The site on this human CUB domain-containing protein posed a mixed chemical problem. Its strands exposed aromatic and aliphatic side chains, while the adjoining loops carried acidic groups and a tryptophan, so an antibody Fv had to cover a greasy surface without burying charges unpaired. All structures and outcomes came from comparing computer-predicted complexes; none was measured.

Target sequence: PFATAPSDCGGHYTDEYGRIFNYAGPKTECVWIIELNPGEIVTVAIPDLKGFACGKEYVEVLDGPPGSESLDRICKAFSTFYYSSSNIITIKYSREPSHPPTFFEIYYFVDAWSTH

Starting Fv: VH: QVQLVQSGAEVKKPGSSVKVSCKASGGSYSLYRDSWVRQAPGQGLEYLGYIYENFGLINYNEKFKGRVTITADKSTSTAYMELSSLRSEDTAVYYCARRFRLRDEKNEYRFVWGQGTMVTVSS VL: DVVMTQSPLSLPVTLGQPASISCRSSQSPPPPIPGILFNWFQQRPGQSPRRLIYKGTNRASGVPDRFSGSGSGTDFTLKISRVEAEDVGVYYCMQENPNRETFGQGTKLEIK

Predicted starting complex, target first:
Amino acid sequence: PFATAPSDCGGHYTDEYGRIFNYAGPKTECVWIIELNPGEIVTVAIPDLKGFACGKEYVEVLDGPPGSESLDRICKAFSTFYYSSSNIITIKYSREPSHPPTFFEIYYFVDAWSTH
Amino acid sequence: QVQLVQSGAEVKKPGSSVKVSCKASGGSYSLYRDSWVRQAPGQGLEYLGYIYENFGLINYNEKFKGRVTITADKSTSTAYMELSSLRSEDTAVYYCARRFRLRDEKNEYRFVWGQGTMVTVSS
Amino acid sequence: DVVMTQSPLSLPVTLGQPASISCRSSQSPPPPIPGILFNWFQQRPGQSPRRLIYKGTNRASGVPDRFSGSGSGTDFTLKISRVEAEDVGVYYCMQENPNRETFGQGTKLEIK
């Protein structure tokens, strides 16, 4: 199975590529910061957001650290990609307290268009 | 030094399926994407889909969605493309191509093609 | 859908003369890296394609310096400064988008 252990509500990721699982606990907002080496472009890939309840939960992708410009706020995705302008991207999950968390996976990596 | 070797030519009847393999060898890299592209006789290159095997991310050209299935077997370093419900217009050379960045290269990504697999669909 | 349009589709050239092939994309790649997703491939008769230019302007390793790429945004050009007999073949531009790869129609280069 994709999720073999509970994930934390958020984290700070520095590996060249990785996988982010949704948090299934009581917190309703989780923040993941992906920080690669200076000069690298972060690619974020979302295979799907199966079962997301639009209006009750969403994923948001920020171009930089928390508080940066939002690239998108979504509740539906299919093979969807985002790219940072710098070496940092932030993933945010938010849900209404009354709505249980929906499982998702997000991948990040340095792809062919890594910059100077 | 990276090589992609594809399975041999196939002759198929309309309505059947074909599964083409692509075995990779050589090089030192961790992330890669395998694309499948076909070329009908005398025609240009036509994208079918790709797979990021590391993540199981798959994308299909909408023209072929429902007929094309792309898979991979990490244990044998082999990718597969299966095309079902074959028609005569599916007669083409089918290529796999791998895009990757060598671990010791900072900015250049490489794009290596297999030798191609001729698939002929005729009654 | 992205459409890549090459011009010309047929390019007869005298040995030793320059050649130029243009390619226009119907839409840019997503920011911030326009052009970085743009490639030129060469397919010699009977062979698999091989890449000449990546990221719009960079020569791939092992490609002779008579090949150059230029352009940005949606308009790109492949130039051969002095055509040689071994350059006969079909040239394709290709834009990588996150959800697919899109090839131009191809430009057949022939020695006249």

Numbering is sequential along each chain and follows no antibody scheme. Binder residues are marked VH or VL, and all others belong to the target. Each mutant was made from, and compared with, the baseline, meaning the best design up to that point.

With VH R101E + VL P98V, predicted affinity fell far below the baseline. VH Arg101 had formed a salt bridge with Glu16, and VL Pro98 had rested on Phe81 and Tyr83. The mutant could not be placed reliably on the target. Repulsion from Glu16 was a plausible cause, but the swaps were not separated.

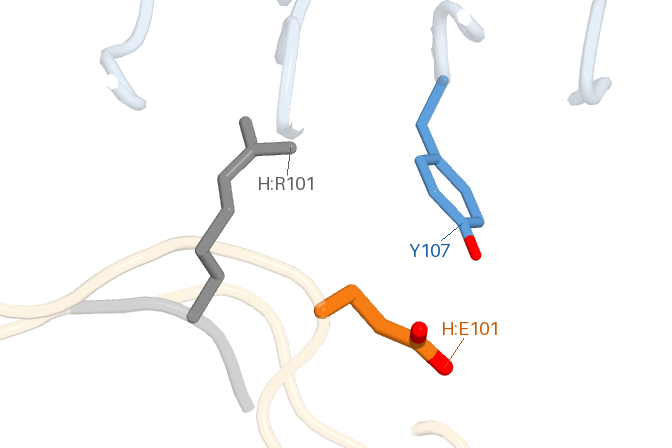
VH R101E and target Tyr107, with the old binder overlaid on the new pose; in close-ups the old side chain is gray, the new one orange and target residues blue. In every panel, a dashed line is a polar contact in that particular model; the text goes by what most predictions agree on, which may be fewer bonds.

By the model's reckoning, VL I36M + P98L bound about as well as the baseline, which was retained. The pose shifted, and VL residue 36 moved from Trp113 to Tyr83. VL Leu98 left Tyr83, kept Phe81 and reached Ala45, Pro47, Ser79 and Thr80, with a backbone hydrogen bond to Ser79. Lost VH packing on Tyr17 and Phe109 may have offset these gains.

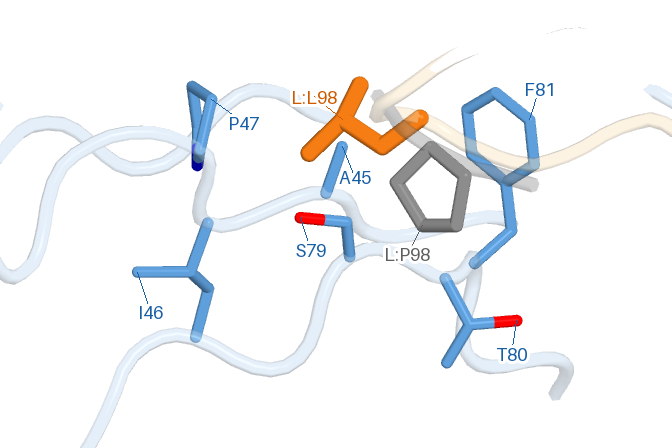
VL P98L with target Ala45, Pro47 and Ser79 to Phe81, the old binder overlaid on the new pose.

Predicted affinity after VL N99F improved, and this mutant became the baseline. The asparagine, in CDR-L3, had only grazed Ser79 and Phe81. In a shifted pose, the phenylalanine lay against Ala45, Ile46, Pro47, Ser79, Thr80 and Phe81. Its ring probably covered a largely nonpolar patch that the small amide had left open.

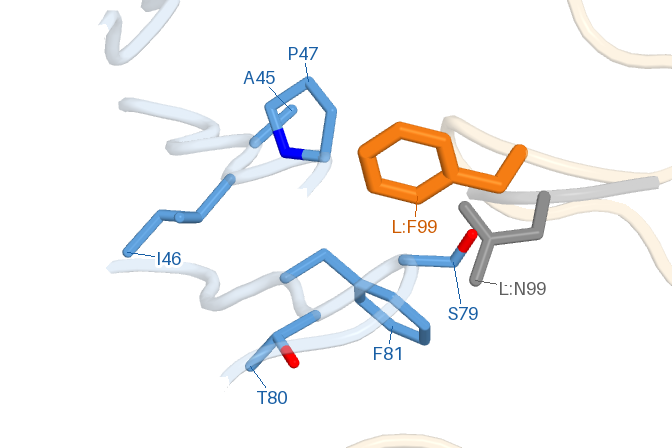
VL N99F with target Ala45 to Pro47 and Ser79 to Phe81, the old binder overlaid on the new pose.

When VL N97Y was made, modelled binding went down sharply. Old and new residues both touched Phe81, but the pose moved: VH Leu31 left Tyr17 and Phe109, and VH Asn54 lost its hydrogen bond to Tyr17. The bulky ring may have fitted only by displacing the Fv.

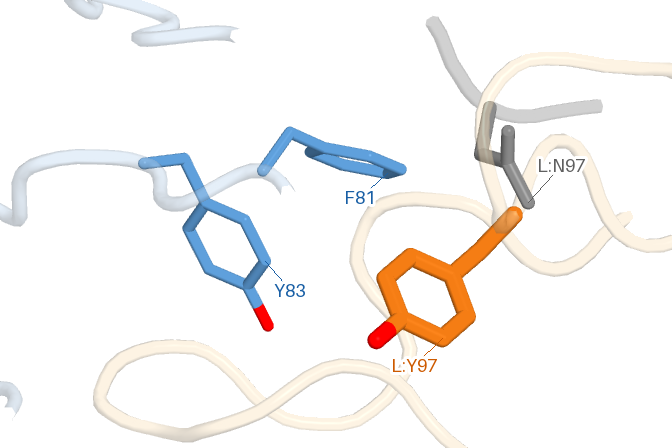
VL N97Y with target Phe81 and Tyr83.

The binder was altered by VH S30H + Y52M + F55R + VL N97D, and its predicted grip loosened greatly. In the baseline, VH Ser30 hydrogen-bonded to Glu16, VH Tyr52 met Phe109, VH Phe55 covered Tyr17 to Arg19, Tyr107 and Phe109, and VL Asn97 touched Phe81. No dependable pose emerged for the mutant. Removing both CDR-H2 rings and placing a positive charge near Arg19 were possible causes.

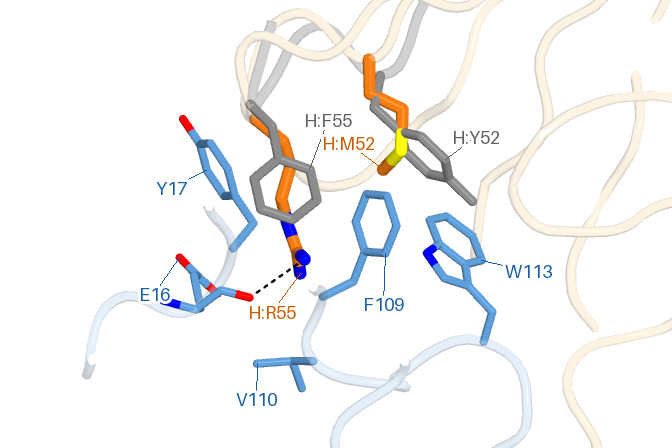
VH F55R + Y52M with target Glu16, Tyr17 and Phe109, the old binder overlaid on the new pose.

With VH Y32S + R99L + R110E + VL N97E, binding was expected to be comparable, and the baseline stood. VH residue 99 exchanged its Asp111 salt bridge for packing on Ala112, while VL residue 97 stayed on Phe81. VH positions 32 and 110 made no consistent contact before or after, which may explain their tolerance.

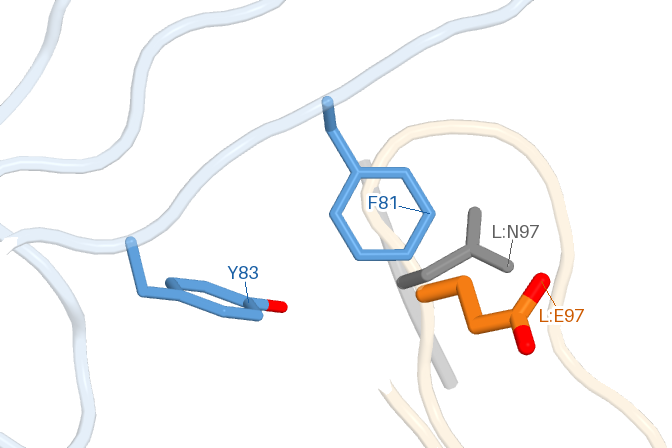
VL N97E with target Phe81 and Tyr83.

The VH Y109W mutant roughly matched the baseline in predicted affinity and was set aside. The tyrosine had hydrogen-bonded to the backbone of Val110 and Asp111 and touched Asp111 and Trp113. The tryptophan lay along Val110 to Ala112, its broader surface perhaps making up for the lost bonds.

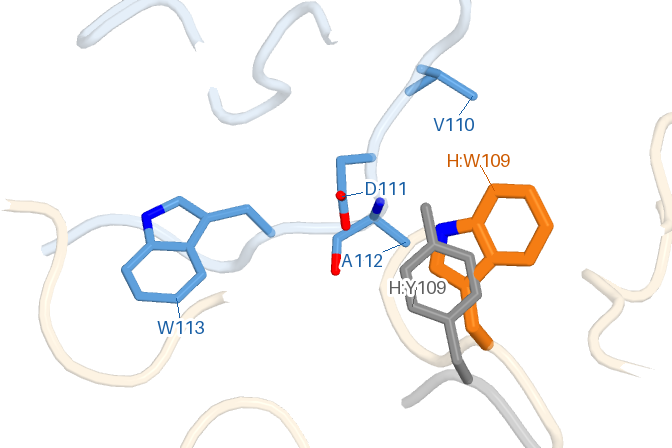
VH Y109W with target Val110 to Trp113.

The model judged VL F99Y a weaker binder than the baseline. The tyrosine formed hydrogen bonds to the backbone of Ile46 and Thr80 but gave up the phenylalanine's packing on Ile46 and Pro47. Burying a hydroxyl means stripping away its water, and the new bonds may not have repaid that cost.

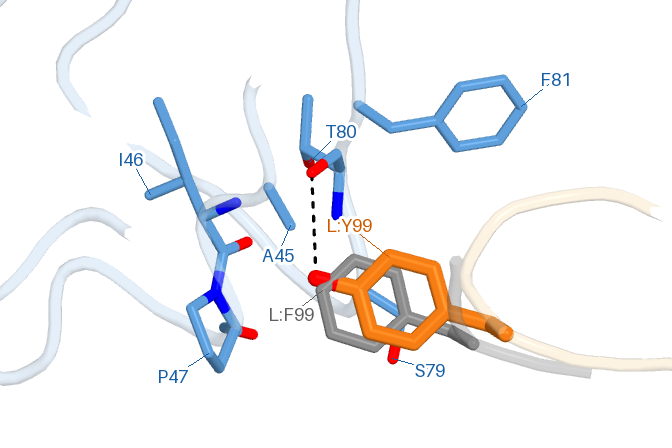
VL F99Y with target Ala45 to Pro47 and Ser79 to Phe81.

Computed affinity after VH K106I was essentially unchanged, and the swap was not kept. The lysine had brushed Trp113, and the isoleucine only skimmed Gly39, Ala112 and Trp113. The position seemed too peripheral for added hydrophobicity to matter.

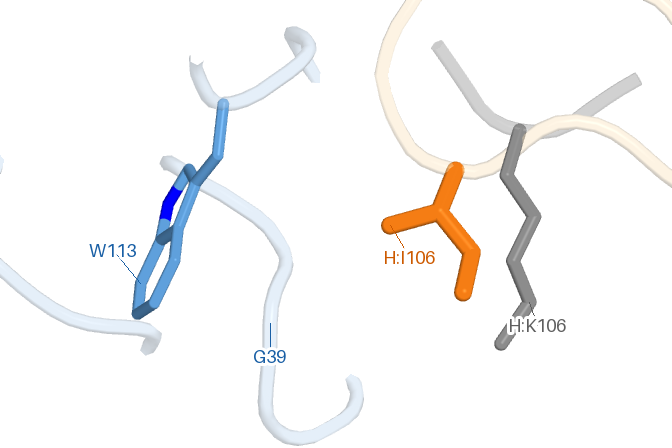
VH K106I with target Gly39 and Trp113.

When VH Y109N was made, predicted binding stayed about level, leaving the baseline in place. The asparagine lost the tyrosine's backbone hydrogen bonds and packing, and scarcely reached Ala112. The salt bridges from VH Arg99 to Asp111 and VH Arg101 to Glu16 also disappeared. The contacts did not explain why so much could be spared.

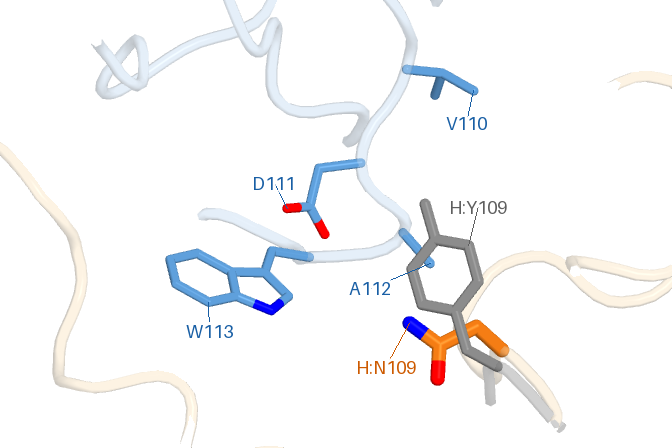
VH Y109N with target Val110 to Trp113.

The swaps VH N54Q + F55I + Y109W + VL I36R tightened the modelled grip slightly and were carried forward. VH Gln54 stayed on Tyr17 without the earlier hydrogen bond, and VH Ile55 kept Tyr17, Tyr107 and Phe109 while releasing Gly18 and Arg19. VH Trp109 lay along Val110 to Ala112, bonding to the backbone of Asp111 and Ala112. VL residue 36, previously on Ala112, now met Tyr83 and Trp113 and paired with Asp111, which VH Arg99 released. Arginine plausibly suited these acidic and aromatic neighbours, but no single swap could be credited.

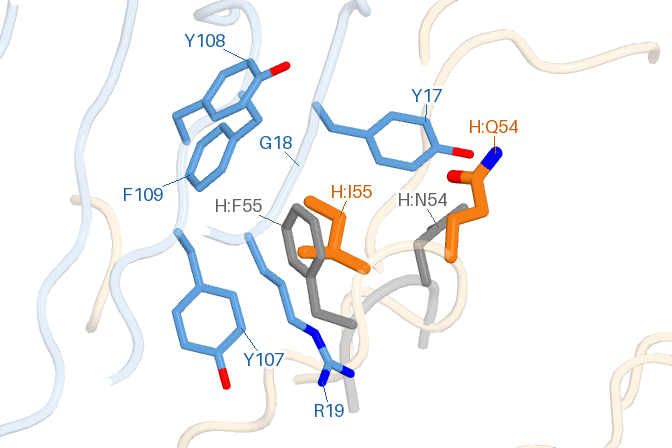
VH F55I + N54Q with target Tyr17 to Arg19 and Tyr107 to Phe109.

With VL N97D, binding was predicted to be comparable, and the baseline was retained. Aspartate touched Phe81 as asparagine had. Together with the glutamate and tyrosine results, this suggested that the position tolerated negative charge more readily than aromatic bulk.

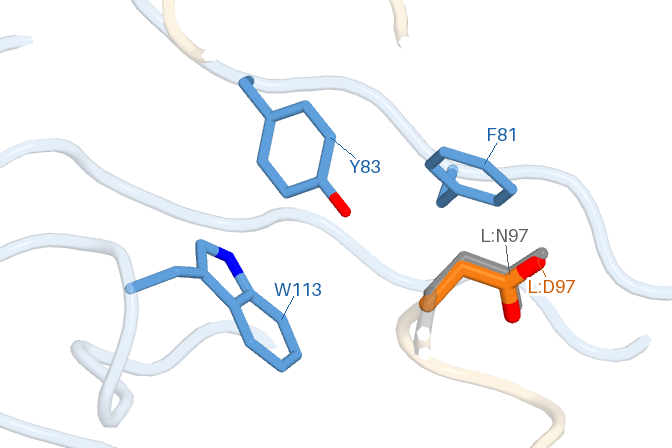
VL N97D with target Phe81, Tyr83 and Trp113.

For VH Y32S + R99G + N107S + VL P32D, computed affinity decreased slightly relative to the baseline. VH residue 32 remained out of steady contact, VH residue 99 lost Ala112, and VH residue 107 traded packing on Thr115 for a backbone hydrogen bond. VL Pro32 had rested on Ser85, whereas the aspartate only grazed Tyr83 and Ser84. Thinner packing may have caused the small decline.

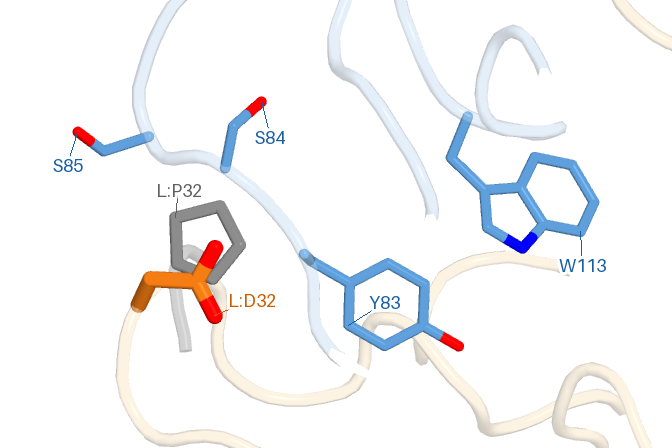
VL P32D with target Tyr83 to Ser85 and Trp113.

In the model's estimate, the reversion VH Q54N bound more weakly than the baseline. Both amides touched Tyr17, so the local contacts offered no clear explanation, although elsewhere VH Trp109 lost its bond to Ala112 and VL Arg36 left Tyr83. The isolated swap showed a predicted preference for the longer glutamine in this background.

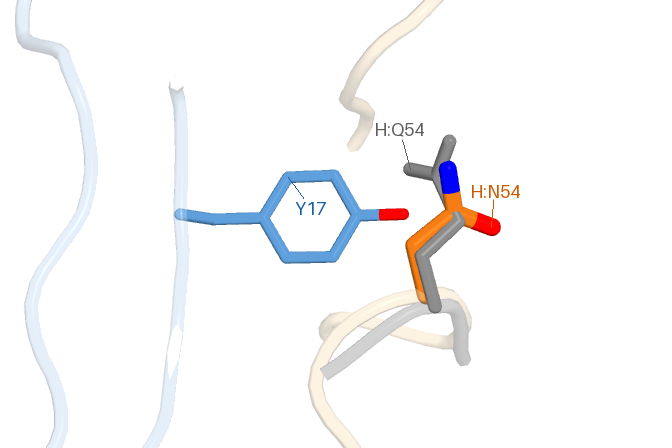
VH Q54N with target Tyr17.

Predicted affinity after VH S30H improved, giving a new baseline. Serine in this CDR-H1 position had only hydrogen-bonded to Glu16. Histidine kept a hydrogen bond and also packed against that residue, probably adding buried surface while satisfying the carboxylate. Elsewhere, VH Tyr52 and VH Arg99 regained polar contacts with Asp111.

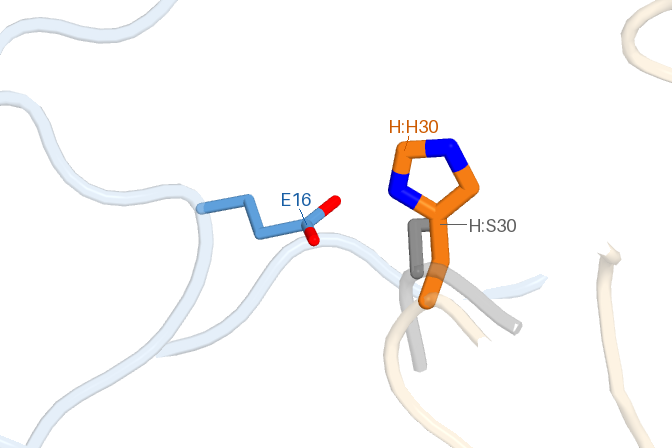
VH S30H with target Glu16.

When VH R99L was made alone, modelled binding went down. Leucine kept Ala112 but lost the arginine's Asp111 salt bridge and Trp113 contact, and VH Tyr52 also left Asp111. Because the same swap had been tolerated in an earlier combination, the arginine's value appeared to depend on the surrounding residues.

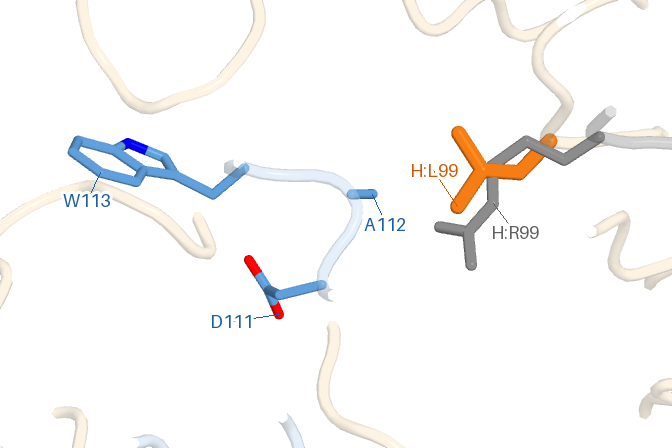
VH R99L with target Asp111 to Trp113.

The binder was altered by VH F111E + VL E101I, which tightened its predicted grip and set a new baseline. Neither original residue had a consistent target contact; afterwards VH Glu111 merely brushed Trp113, and VL Ile101 still had none. The pose shifted, bringing VH Leu31 and VH Trp109 onto Val110 and pairing VH Arg101 with Glu40, while VH Arg99 lost its salt bridge. The benefit was probably indirect and could not be assigned to either swap.

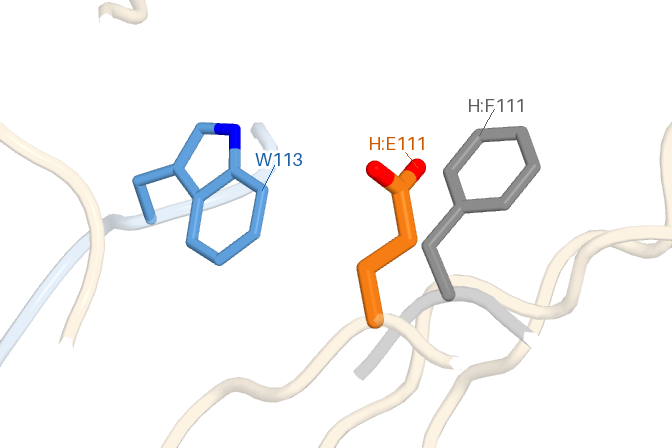
VH F111E with target Trp113.

With VH Q54N + I55L + R99I + VL N97E, expected binding was comparable, and the baseline stood. VH residue 54 stayed on Tyr17 and VL residue 97 on Phe81. VH Leu55 added Gly18 to the isoleucine's aromatic partners, and VH Ile99 kept Trp113 but lost Ala112. The earlier penalty for VH Q54N was either offset or absent in this background.

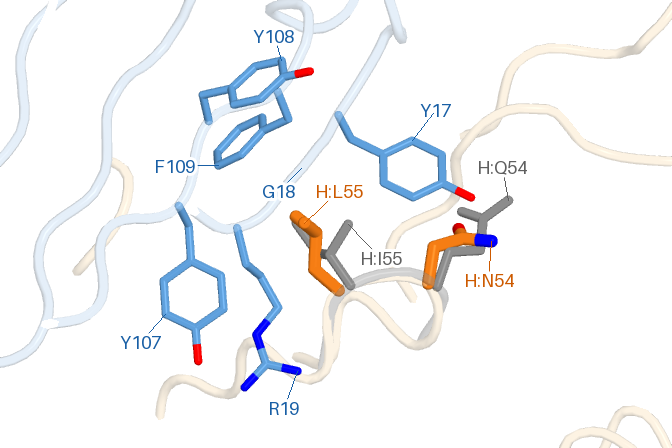
VH I55L + Q54N with target Tyr17 to Arg19 and Tyr107 to Phe109.

For VH Y52V, predicted affinity decreased greatly relative to the baseline. The tyrosine had leaned on Phe109, whereas valine made no lasting contact. VH Leu31 and VH Ile55 lost Phe109 too, suggesting that the ring helped hold a whole hydrophobic cluster against the target.

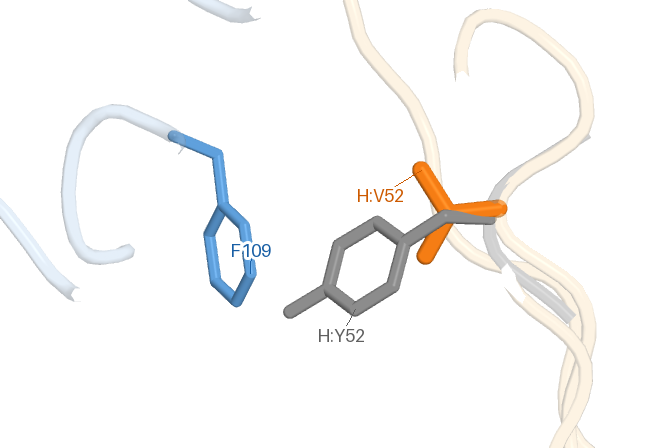
VH Y52V with target Phe109.

The best design overall carried VH S30H + N54Q + F55I + Y109W + F111E and VL I36R + N99F + E101I. It was predicted to bind far better than the starting Fv, and its interface was modelled with confidence.

Final Fv: VH: QVQLVQSGAEVKKPGSSVKVSCKASGGSYHLYRDSWVRQAPGQGLEYLGYIYEQIGLINYNEKFKGRVTITADKSTSTAYMELSSLRSEDTAVYYCARRFRLRDEKNEWREVWGQGTMVTVSS VL: DVVMTQSPLSLPVTLGQPASISCRSSQSPPPPIPGRLFNWFQQRPGQSPRRLIYKGTNRASGVPDRFSGSGSGTDFTLKISRVEAEDVGVYYCMQENPFRITFGQGTKLEIK

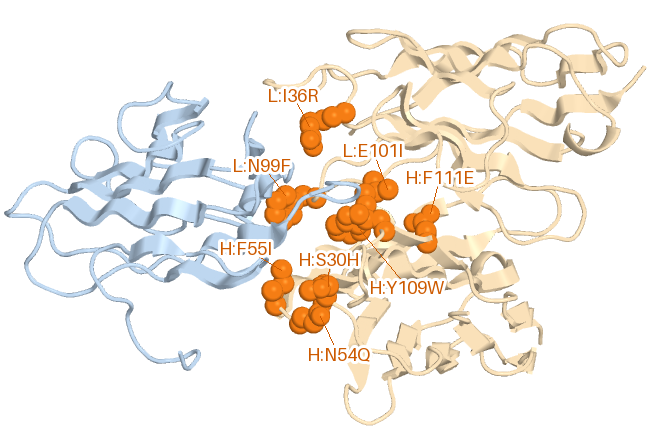
The final complex, with the target pale blue, the binder pale orange and side chains that differ from the start as orange spheres.

The predictions favored a binder that covered two hydrophobic patches. On the patch formed by Ala45 to Pro47 and Ser79 to Phe81, they preferred phenylalanine at VL 99 to asparagine or tyrosine. Around Tyr17, Tyr107 and Phe109, they favored tyrosine at VH 52, supported by nonpolar residues at VH 31, 55 and 57 and, in at least one background, glutamine at VH 54.

The acidic loops were best met by hydrogen-bonding and basic side chains: histidine at VH 30 on Glu16, arginine at VH 101 on Glu16 and Glu40, and VL Arg36 and VL Lys55 on Asp111. Of these, only the histidine was tested alone. VH 106 and VH 109 tolerated change, the need for arginine at VH 99 varied with context, and the pairing of VH Glu111 with VL Ile101 helped despite minimal contact. The predictions argued against a small residue at VH 52, a bulky ring at VL 97 and a ring hydroxyl at VL 99. Less certainly, because the evidence came from combined swaps, they also disfavored an acid at VH 101 and a positive charge at VH 55.